Nanobody design against a Flavobacteriales molybdenum transporter

A methionine on one helix of the Flavobacteriales molybdenum transporter lies among isoleucines and lysines at the site this nanobody addresses. The structures and outcomes described here are computed predictions, plausible but not verified by measurement.

Target sequence: MNYKIKSRIWIEGTNGTYLAEGRITLLKEIMITGSISSAAKKMKMSYKKAWEIIDGMNKEAKNPVVIRVSGGKGGGGTQVTDEGIKMIKLFESLNKKCQQYLDKELKKVVF

Starting nanobody: QVQLVESGGGLVQPGRSLRLSCAASGYPISLFIMAWYRQAPGKQRELVASIGSDGSTNYADSVKGRFTISRDNGKNTVYLQMNSLKPEDTAVYYCNVDDSDYWGQGTQVTVSS

The predicted pose of the binder on its target:
């Protein structure tokens, strides 16, 4: 038998969730598209929900992870900041270490 | 917004080599899974190679041992080294970020005797 262990982590801030896999994915989709609306559509969530997630992350963050910037073409744009990039790296590193630890521990388990 | 520009294609004889480049701007490519796809005339676009944010690589069976994907984070560029080229490698090659819907013009590779 070959078992696999799965995990899901998230980081709580003062008033709710700060970082989670879905939120990291949303940040990456904003980087790719430059648009909250496009990112929300790709993730099959409403624009309102996506905006609430981003607003919530910004309120928990030391510095904003997403900002609105002036754009010439098509109005303003959306940018993930250097803080946002740092948070993606931080979360993915923690998630990877957690999974590696669990994989090692599973090998020690007798079923 | 991440932006990608492919280059390095050309007309070459079988057995020769080419190196394709995908220059990215906007954000660090180290955050993403980067991939090369190709599309031959009358065929569907197919995955050729990918490189994960952790540096792990994956290759289509038809190119294993001949093609190498790599990245240079300092230049924000992904490469595809194509050795021992065959006529069946003839296609337009596209760079892609995180399996997104964004596609550039691609770069044509033609392998012909």
């Amino acid at each position: 038998m070959n078992y696999k262990i799965k995990s899901r982590i998230w980081i709580e801030g003062t008033n709710g969730t700060y970082l989670a896999e879905g939120r990291i994915t949303l940040l990456k989709e904003i980087m790719i598209t430059g648009s909250i609306s496009s990112a929300a559509k790709k993730m099959k969530m409403s624009y309102k929900k996506a905006w609430e997630i981003i607003d919530g992350m910004n309120k928990e963050a030391k510095n904003p992870v997403v900002i609105r910037v002036s754009g010439g073409k098509g109005g303003g744009g959306t940018q993930v900041t250097d803080e946002g990039i740092k948070m993606i790296k931080l979360f993915e590193s923690l998630n990877k270490k957690c999974q590696q630890y669990l994989d090692k521990e599973l090998k020690k388990v007798v079923f | 917004q991440v932006q990608l520009v492919e280059s390095g294609g050309g007309l070459v004889q079988p057995g020769r080599s080419l190196r394709l480049s995908c220059a990215a701007s906007g954000y660090p490519i180290s955050l993403f899974i980067m991939a090369w796809y190709r599309q031959a005339p009358g065929k569907q676009r197919e995955l050729v190679a990918s490189i994960g944010s952790d540096g792990s690589t994956n290759y289509a069976d038809s190119v294993k041992g001949r093609f190498t994907i790599s990245r240079d984070n300092g230049k924000n560029t992904v490469y595809l080294q194509m050795n021992s080229l065959k006529p069946e490698d003839t296609a337009v090659y596209y760079c892609n970020v995180d399996d997104s819907d964004y596609w550039g013009q691609g770069t044509q590779v033609t392998v012909s005797s």

Numbering is sequential along each chain and follows no antibody scheme. At the start, the binder's CDR1 rests Y27 against target M31, V80 and I85, L31 against target M31, I85 and K89, and F32 against target K28, M31 and I32. Binder Q1 and V2 form backbone hydrogen bonds with target M31, and V97 in CDR3 meets target I32. Each design is made from the best one so far, called the template, and all changes are to the binder.

1. The predicted affinity conferred by L31Y/D98E/D101G trails that of the template. Binder L31 lies against target M31, I85 and K89, whereas the two CDR3 aspartates only graze the target. The variant cannot be placed reliably. Tyrosine may be too bulky for the leucine's place, though the three changes are not separated.

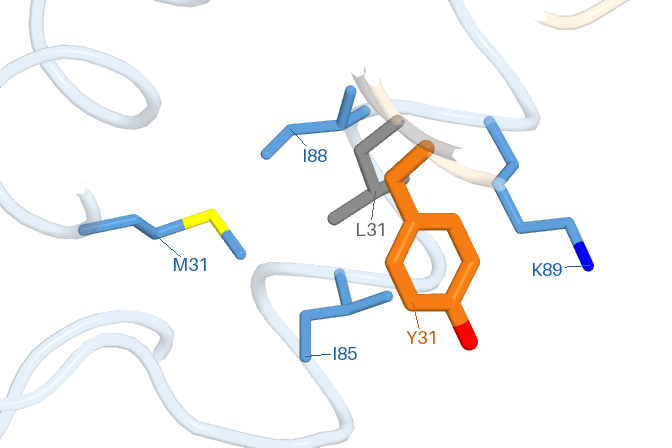
L31Y beside target M31, I85, I88 and K89, with the old side chain gray, the new one orange and target residues blue. Only one of the repeated predictions is pictured each time, with dashes for its possible hydrogen bonds; the discussion ignores those that don't recur across predictions.

2. The Y27D/D54E/D101K variant, set against the template, is a weaker binder in the model. The Y27 ring covers target M31, V80 and I85 and hydrogen-bonds to the V80 backbone, while binder D54 and D101 are peripheral. The new contacts are uncertain, but a carboxylate is probably a poor match for that nonpolar patch.

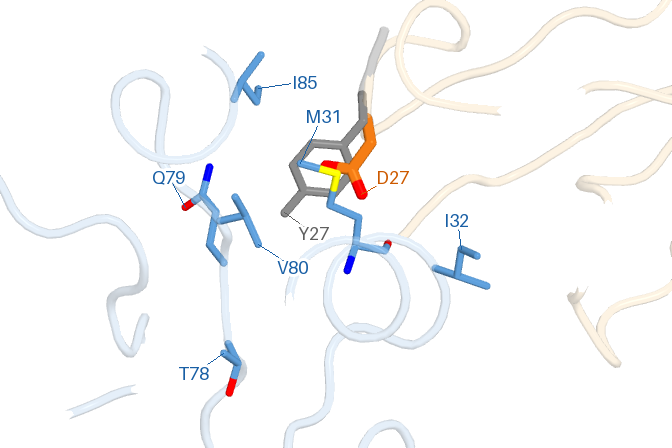
Y27D overlaid on the template's pose, near target M31, V80 and I85.

3. As a result of F32L/D101E/Y102N, predicted affinity is lost. Of the three original residues, only F32 makes substantial contact, spanning target K28, M31 and I32. No dependable arrangement emerges for the variant. Leucine may cover this stretch of helix less fully than a flat ring.

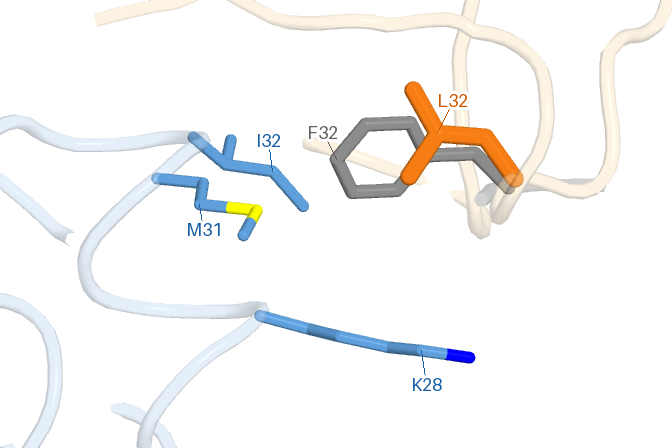
F32L overlaid on the template's pose, near target K28, M31 and I32.

4. The modelled binding outcome for Y27F/F32W/Y102Q, compared with the template, is a loss. Position 27 gives up the hydroxyl that can bond to the target V80 backbone, and position 32 brings a larger ring to the target helix. Either could be responsible, as the model settles on no clear complex.

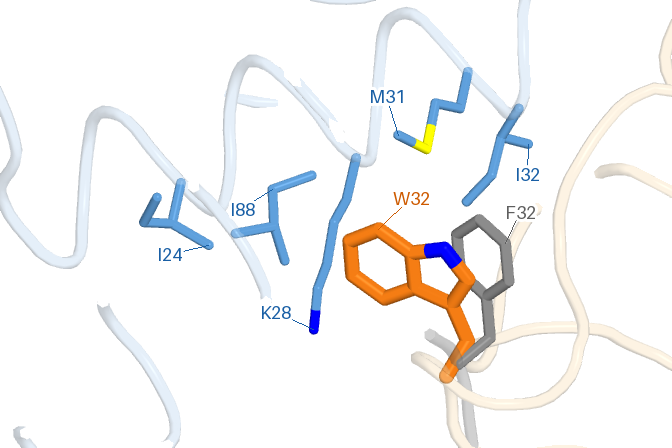
F32W overlaid on the template's pose, near target I24, K28, M31, I32 and I88.

5. Computed for Y27G/L31V/F32H: weaker binding to the target. All three CDR1 side chains around target M31 become smaller or more polar, and the binder's position becomes uncertain. Reduced hydrophobic cover of the methionine is a likely cause.

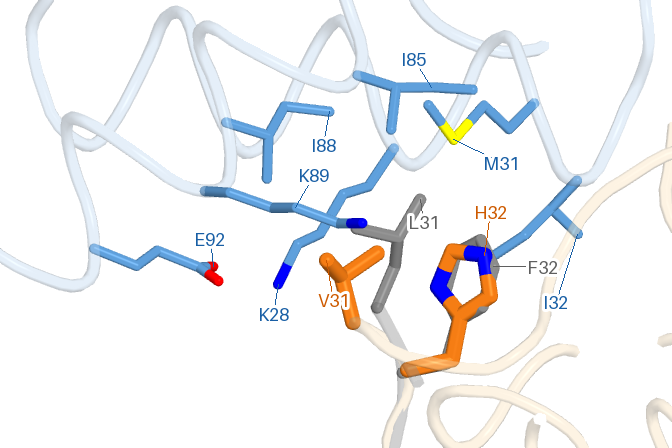
L31V/F32H overlaid on the template's pose, near target K28, M31, I32 and K89.

6. The predicted affinity conferred by Y27L/S53K/N58K far exceeds that of the template. L27 lies against target M31 and I32, giving up the tyrosine's contacts with target V80 and I85. Binder V2 gains a backbone hydrogen bond to target I32, while binder L31 loses contact with target M31 and I85. In CDR2, where serine had no steady partner, K53 forms a salt bridge with target E92, despite the like charge of target K28 nearby. Position 58 stays out of contact. The salt bridge and the repacking may both contribute, and this design becomes the template.

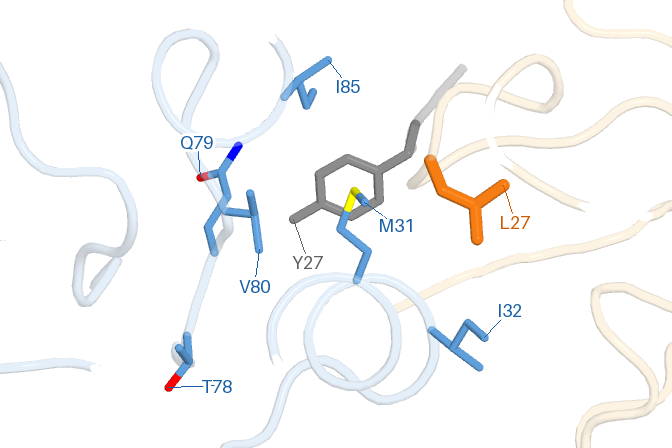
Y27L near target M31, I32, V80 and I85.

7. The F32S variant is predicted to be a far weaker binder than the template. Its placement is unresolved, but this single change isolates the ring that lies across target K28, M31 and I32. A small, polar serine presumably leaves that surface uncovered.

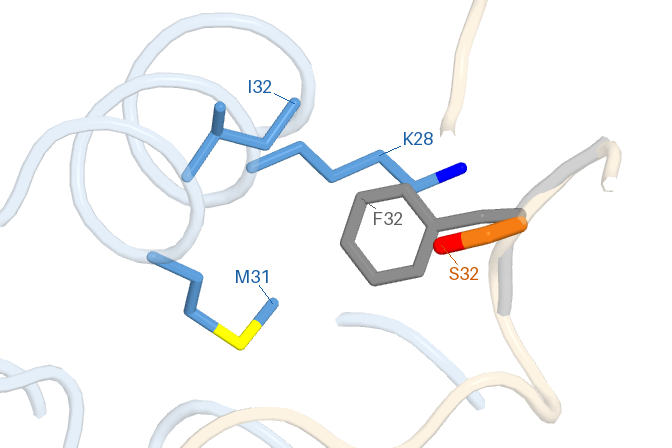
F32S overlaid on the template's pose, near target K28, M31 and I32.

8. As a result of G26F/L31D/F32L, much of the computed affinity is lost. Binder G26 only brushes target M31, but L31 rests on target I88 and K89, and F32 on the methionine's helix. With no trustworthy structure for the variant, the likeliest causes are a charge beside target I88 and the missing ring at binder position 32.

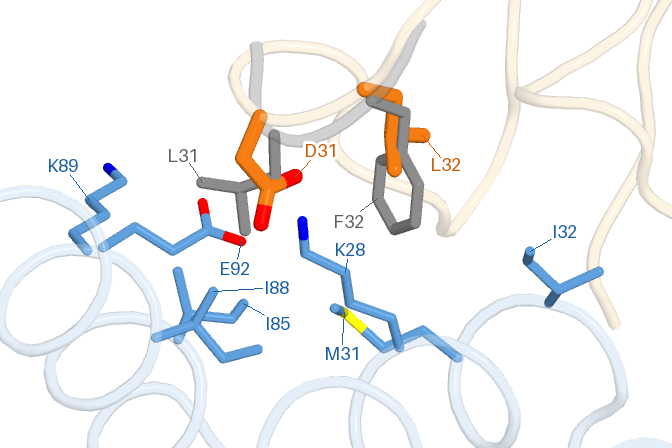
L31D/F32L overlaid on the template's pose, near target M31, I32, I88 and K89.

9. The predicted binding outcome for L31Q, relative to the template, is a large loss. Leucine meets target I88 and K89, whereas glutamine's contacts cannot be assigned. The two are similar in size, which suggests that polarity is the problem.

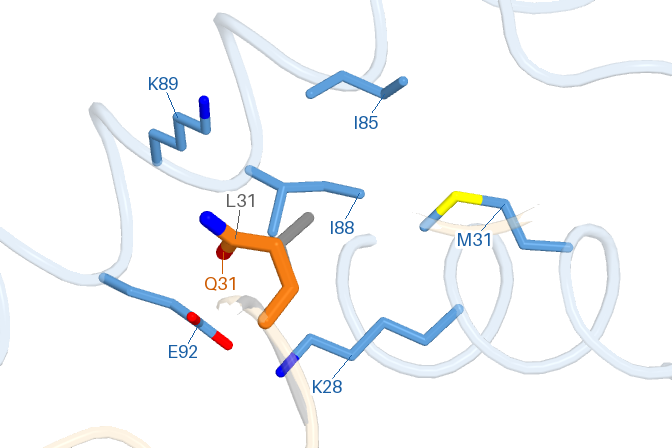
L31Q overlaid on the template's pose, near target M31, I88 and K89.

10. Computed for F32W: much weaker binding to the target. Tryptophan keeps an aromatic face for target K28, M31 and I32, yet the model finds no convincing fit. Since serine also fares badly, this position seems to need phenylalanine's size and shape as well as its hydrophobicity.

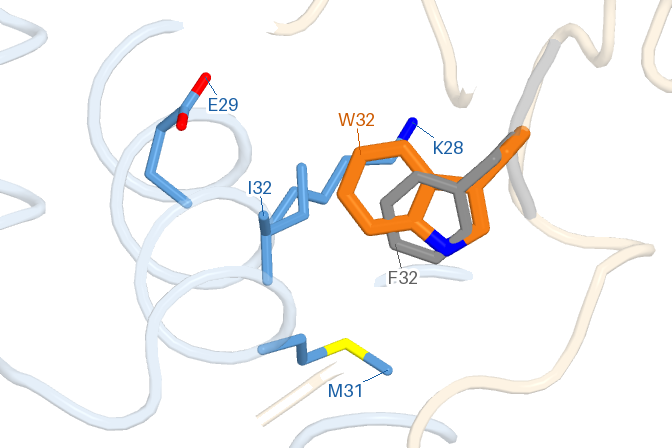
F32W near target K28, E29, M31 and I32.

11. The modelled affinity conferred by G26Y exceeds that of the template. Like the glycine, the tyrosine only skims target M31, so its own contacts do not explain the gain. Binder L31 regains contact with target M31, perhaps because replacing a flexible glycine steadies CDR1. This design becomes the template.

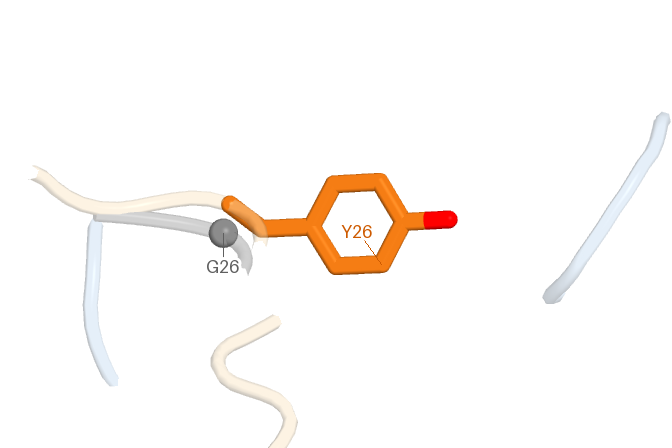
G26Y, with no target residue close enough to be drawn.

12. The L27Y/K53S/K58N variant, set against the template, is a weaker binder by prediction. Y27 returns to target V80 and I85, and binder L31 shifts from target I88 to I85. The salt bridge to target E92 disappears, as does the bond from binder V2 to target I32. This reversal supports the changes of design 6 as a set, without separating them.

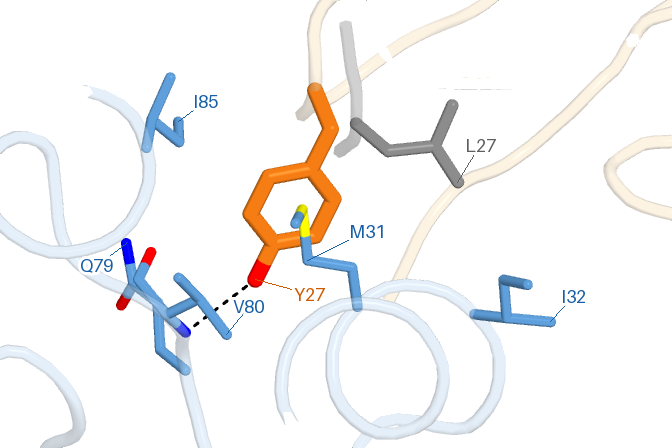
L27Y near target M31, I32, V80 and I85.

13. As a result of L31Y/K53S/S100T, predicted affinity falls sharply. In the template, L31 nestles among target M31, I88 and K89, K53 pairs with target E92, and S100 touches target I32. The variant's geometry is uncertain. Crowding at position 31, also suspected in design 1, may add to the cost of removing the lysine.

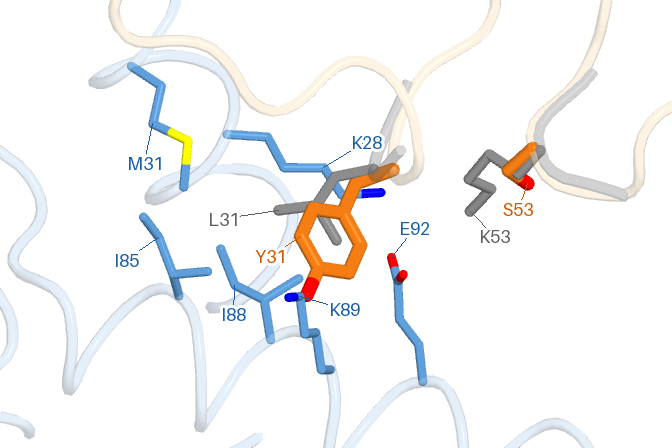
L31Y/K53S overlaid on the template's pose, near target M31, I88, K89 and E92.

14. The computed binding outcome for L27P/L31I/F32Y, against the template, is a large loss. The binder sits differently. P27 keeps only a glancing contact with target I32, and I31 meets target M31, I85, I88 and K89, its backbone hydrogen bond moving from target K28 to K89. Y32 leaves target M31 and I32 and hydrogen-bonds to target K28 and E92. The new polar bonds apparently do not repay the lost nonpolar contact.

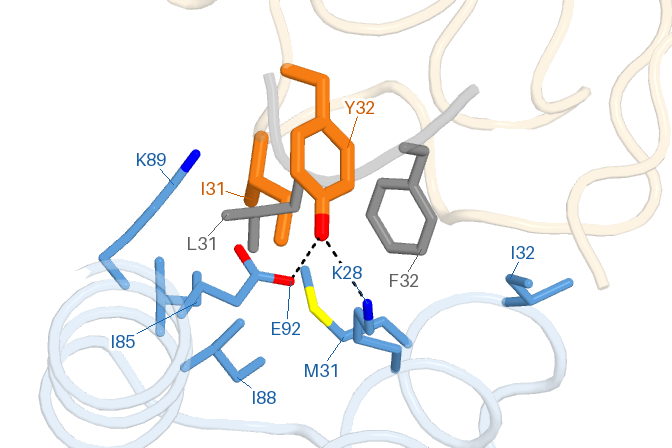
L31I/F32Y near target K28, M31, I32, K89 and E92.

15. Computed for L31E: much weaker binding to the target. A carboxylate replaces the leucine among target M31, I88 and K89, and no well-defined complex results. Any attraction to that lysine seems too small to offset burying a charge, consistent with the loss for glutamine.

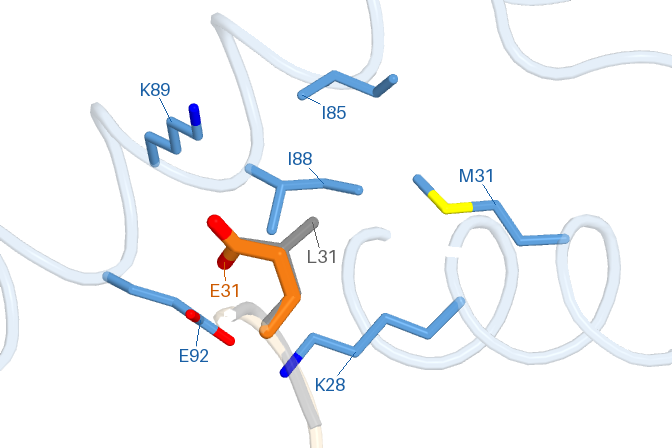
L31E overlaid on the template's pose, near target M31, I88 and K89.

16. The predicted affinity conferred by Y26G/L27Y/S30K falls far behind that of the template. Y26G undoes design 11. As in design 12, Y27 reaches target V80 and I85, binder V2 loses its bond to target I32, and binder L31 leaves target I88. Where S30 lightly touched target K89, K30 now brings a like charge, so repulsion may add to the loss.

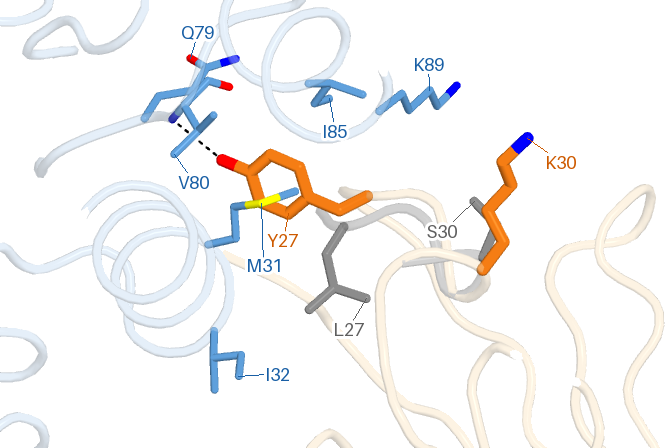
L27Y/S30K near target M31, V80, I85 and K89.

17. The S100G variant is expected to be a weaker binder than the template. This CDR3 position trades contact with target I32 for a backbone hydrogen bond to target K42. Binder P28 gains contact with target M31, but L27 lifts away from target M31 and I32. Thinner cover of the isoleucine plausibly outweighs the new bond.

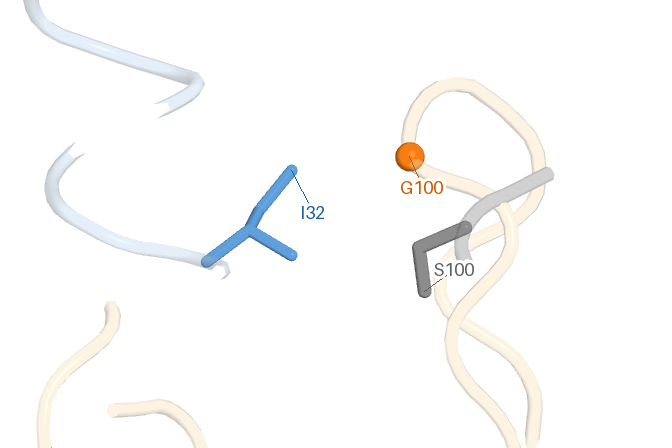
S100G near target I32.

The best design overall is design 11, which carries G26Y/Y27L/S53K/N58K. It is predicted to bind far better than the starting nanobody, with moderate confidence in the modelled interface.

Final nanobody: QVQLVESGGGLVQPGRSLRLSCAASYLPISLFIMAWYRQAPGKQRELVASIGKDGSTKYADSVKGRFTISRDNGKNTVYLQMNSLKPEDTAVYYCNVDDSDYWGQGTQVTVSS

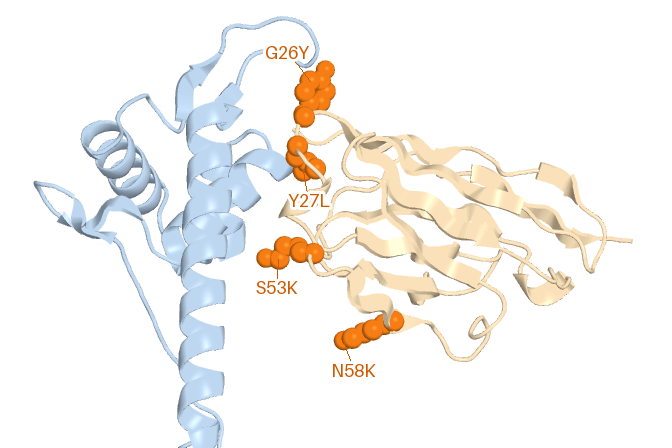
The final complex, with the target pale blue, the binder pale orange and the side chains that differ from the start as orange spheres.

The predictions favor a binder that covers target M31 and I32 with closely fitted nonpolar side chains. The clearest preferences are for phenylalanine at binder position 32 and leucine at 31, where every single change tried is very costly. Serine at 100 is favored over glycine beside target I32, and binder V2 adds backbone hydrogen bonds to the same helix. Leucine at 27 and a lysine at 53 that reaches target E92 are favored as part of a set with K58. Tyrosine at 26 helps, apparently indirectly. The predictions argue against polar or charged residues at 31 and against a much smaller or larger side chain at 32. Less certainly, they also disfavor a bulky ring at 31 and a positive charge at 30 beside target K89.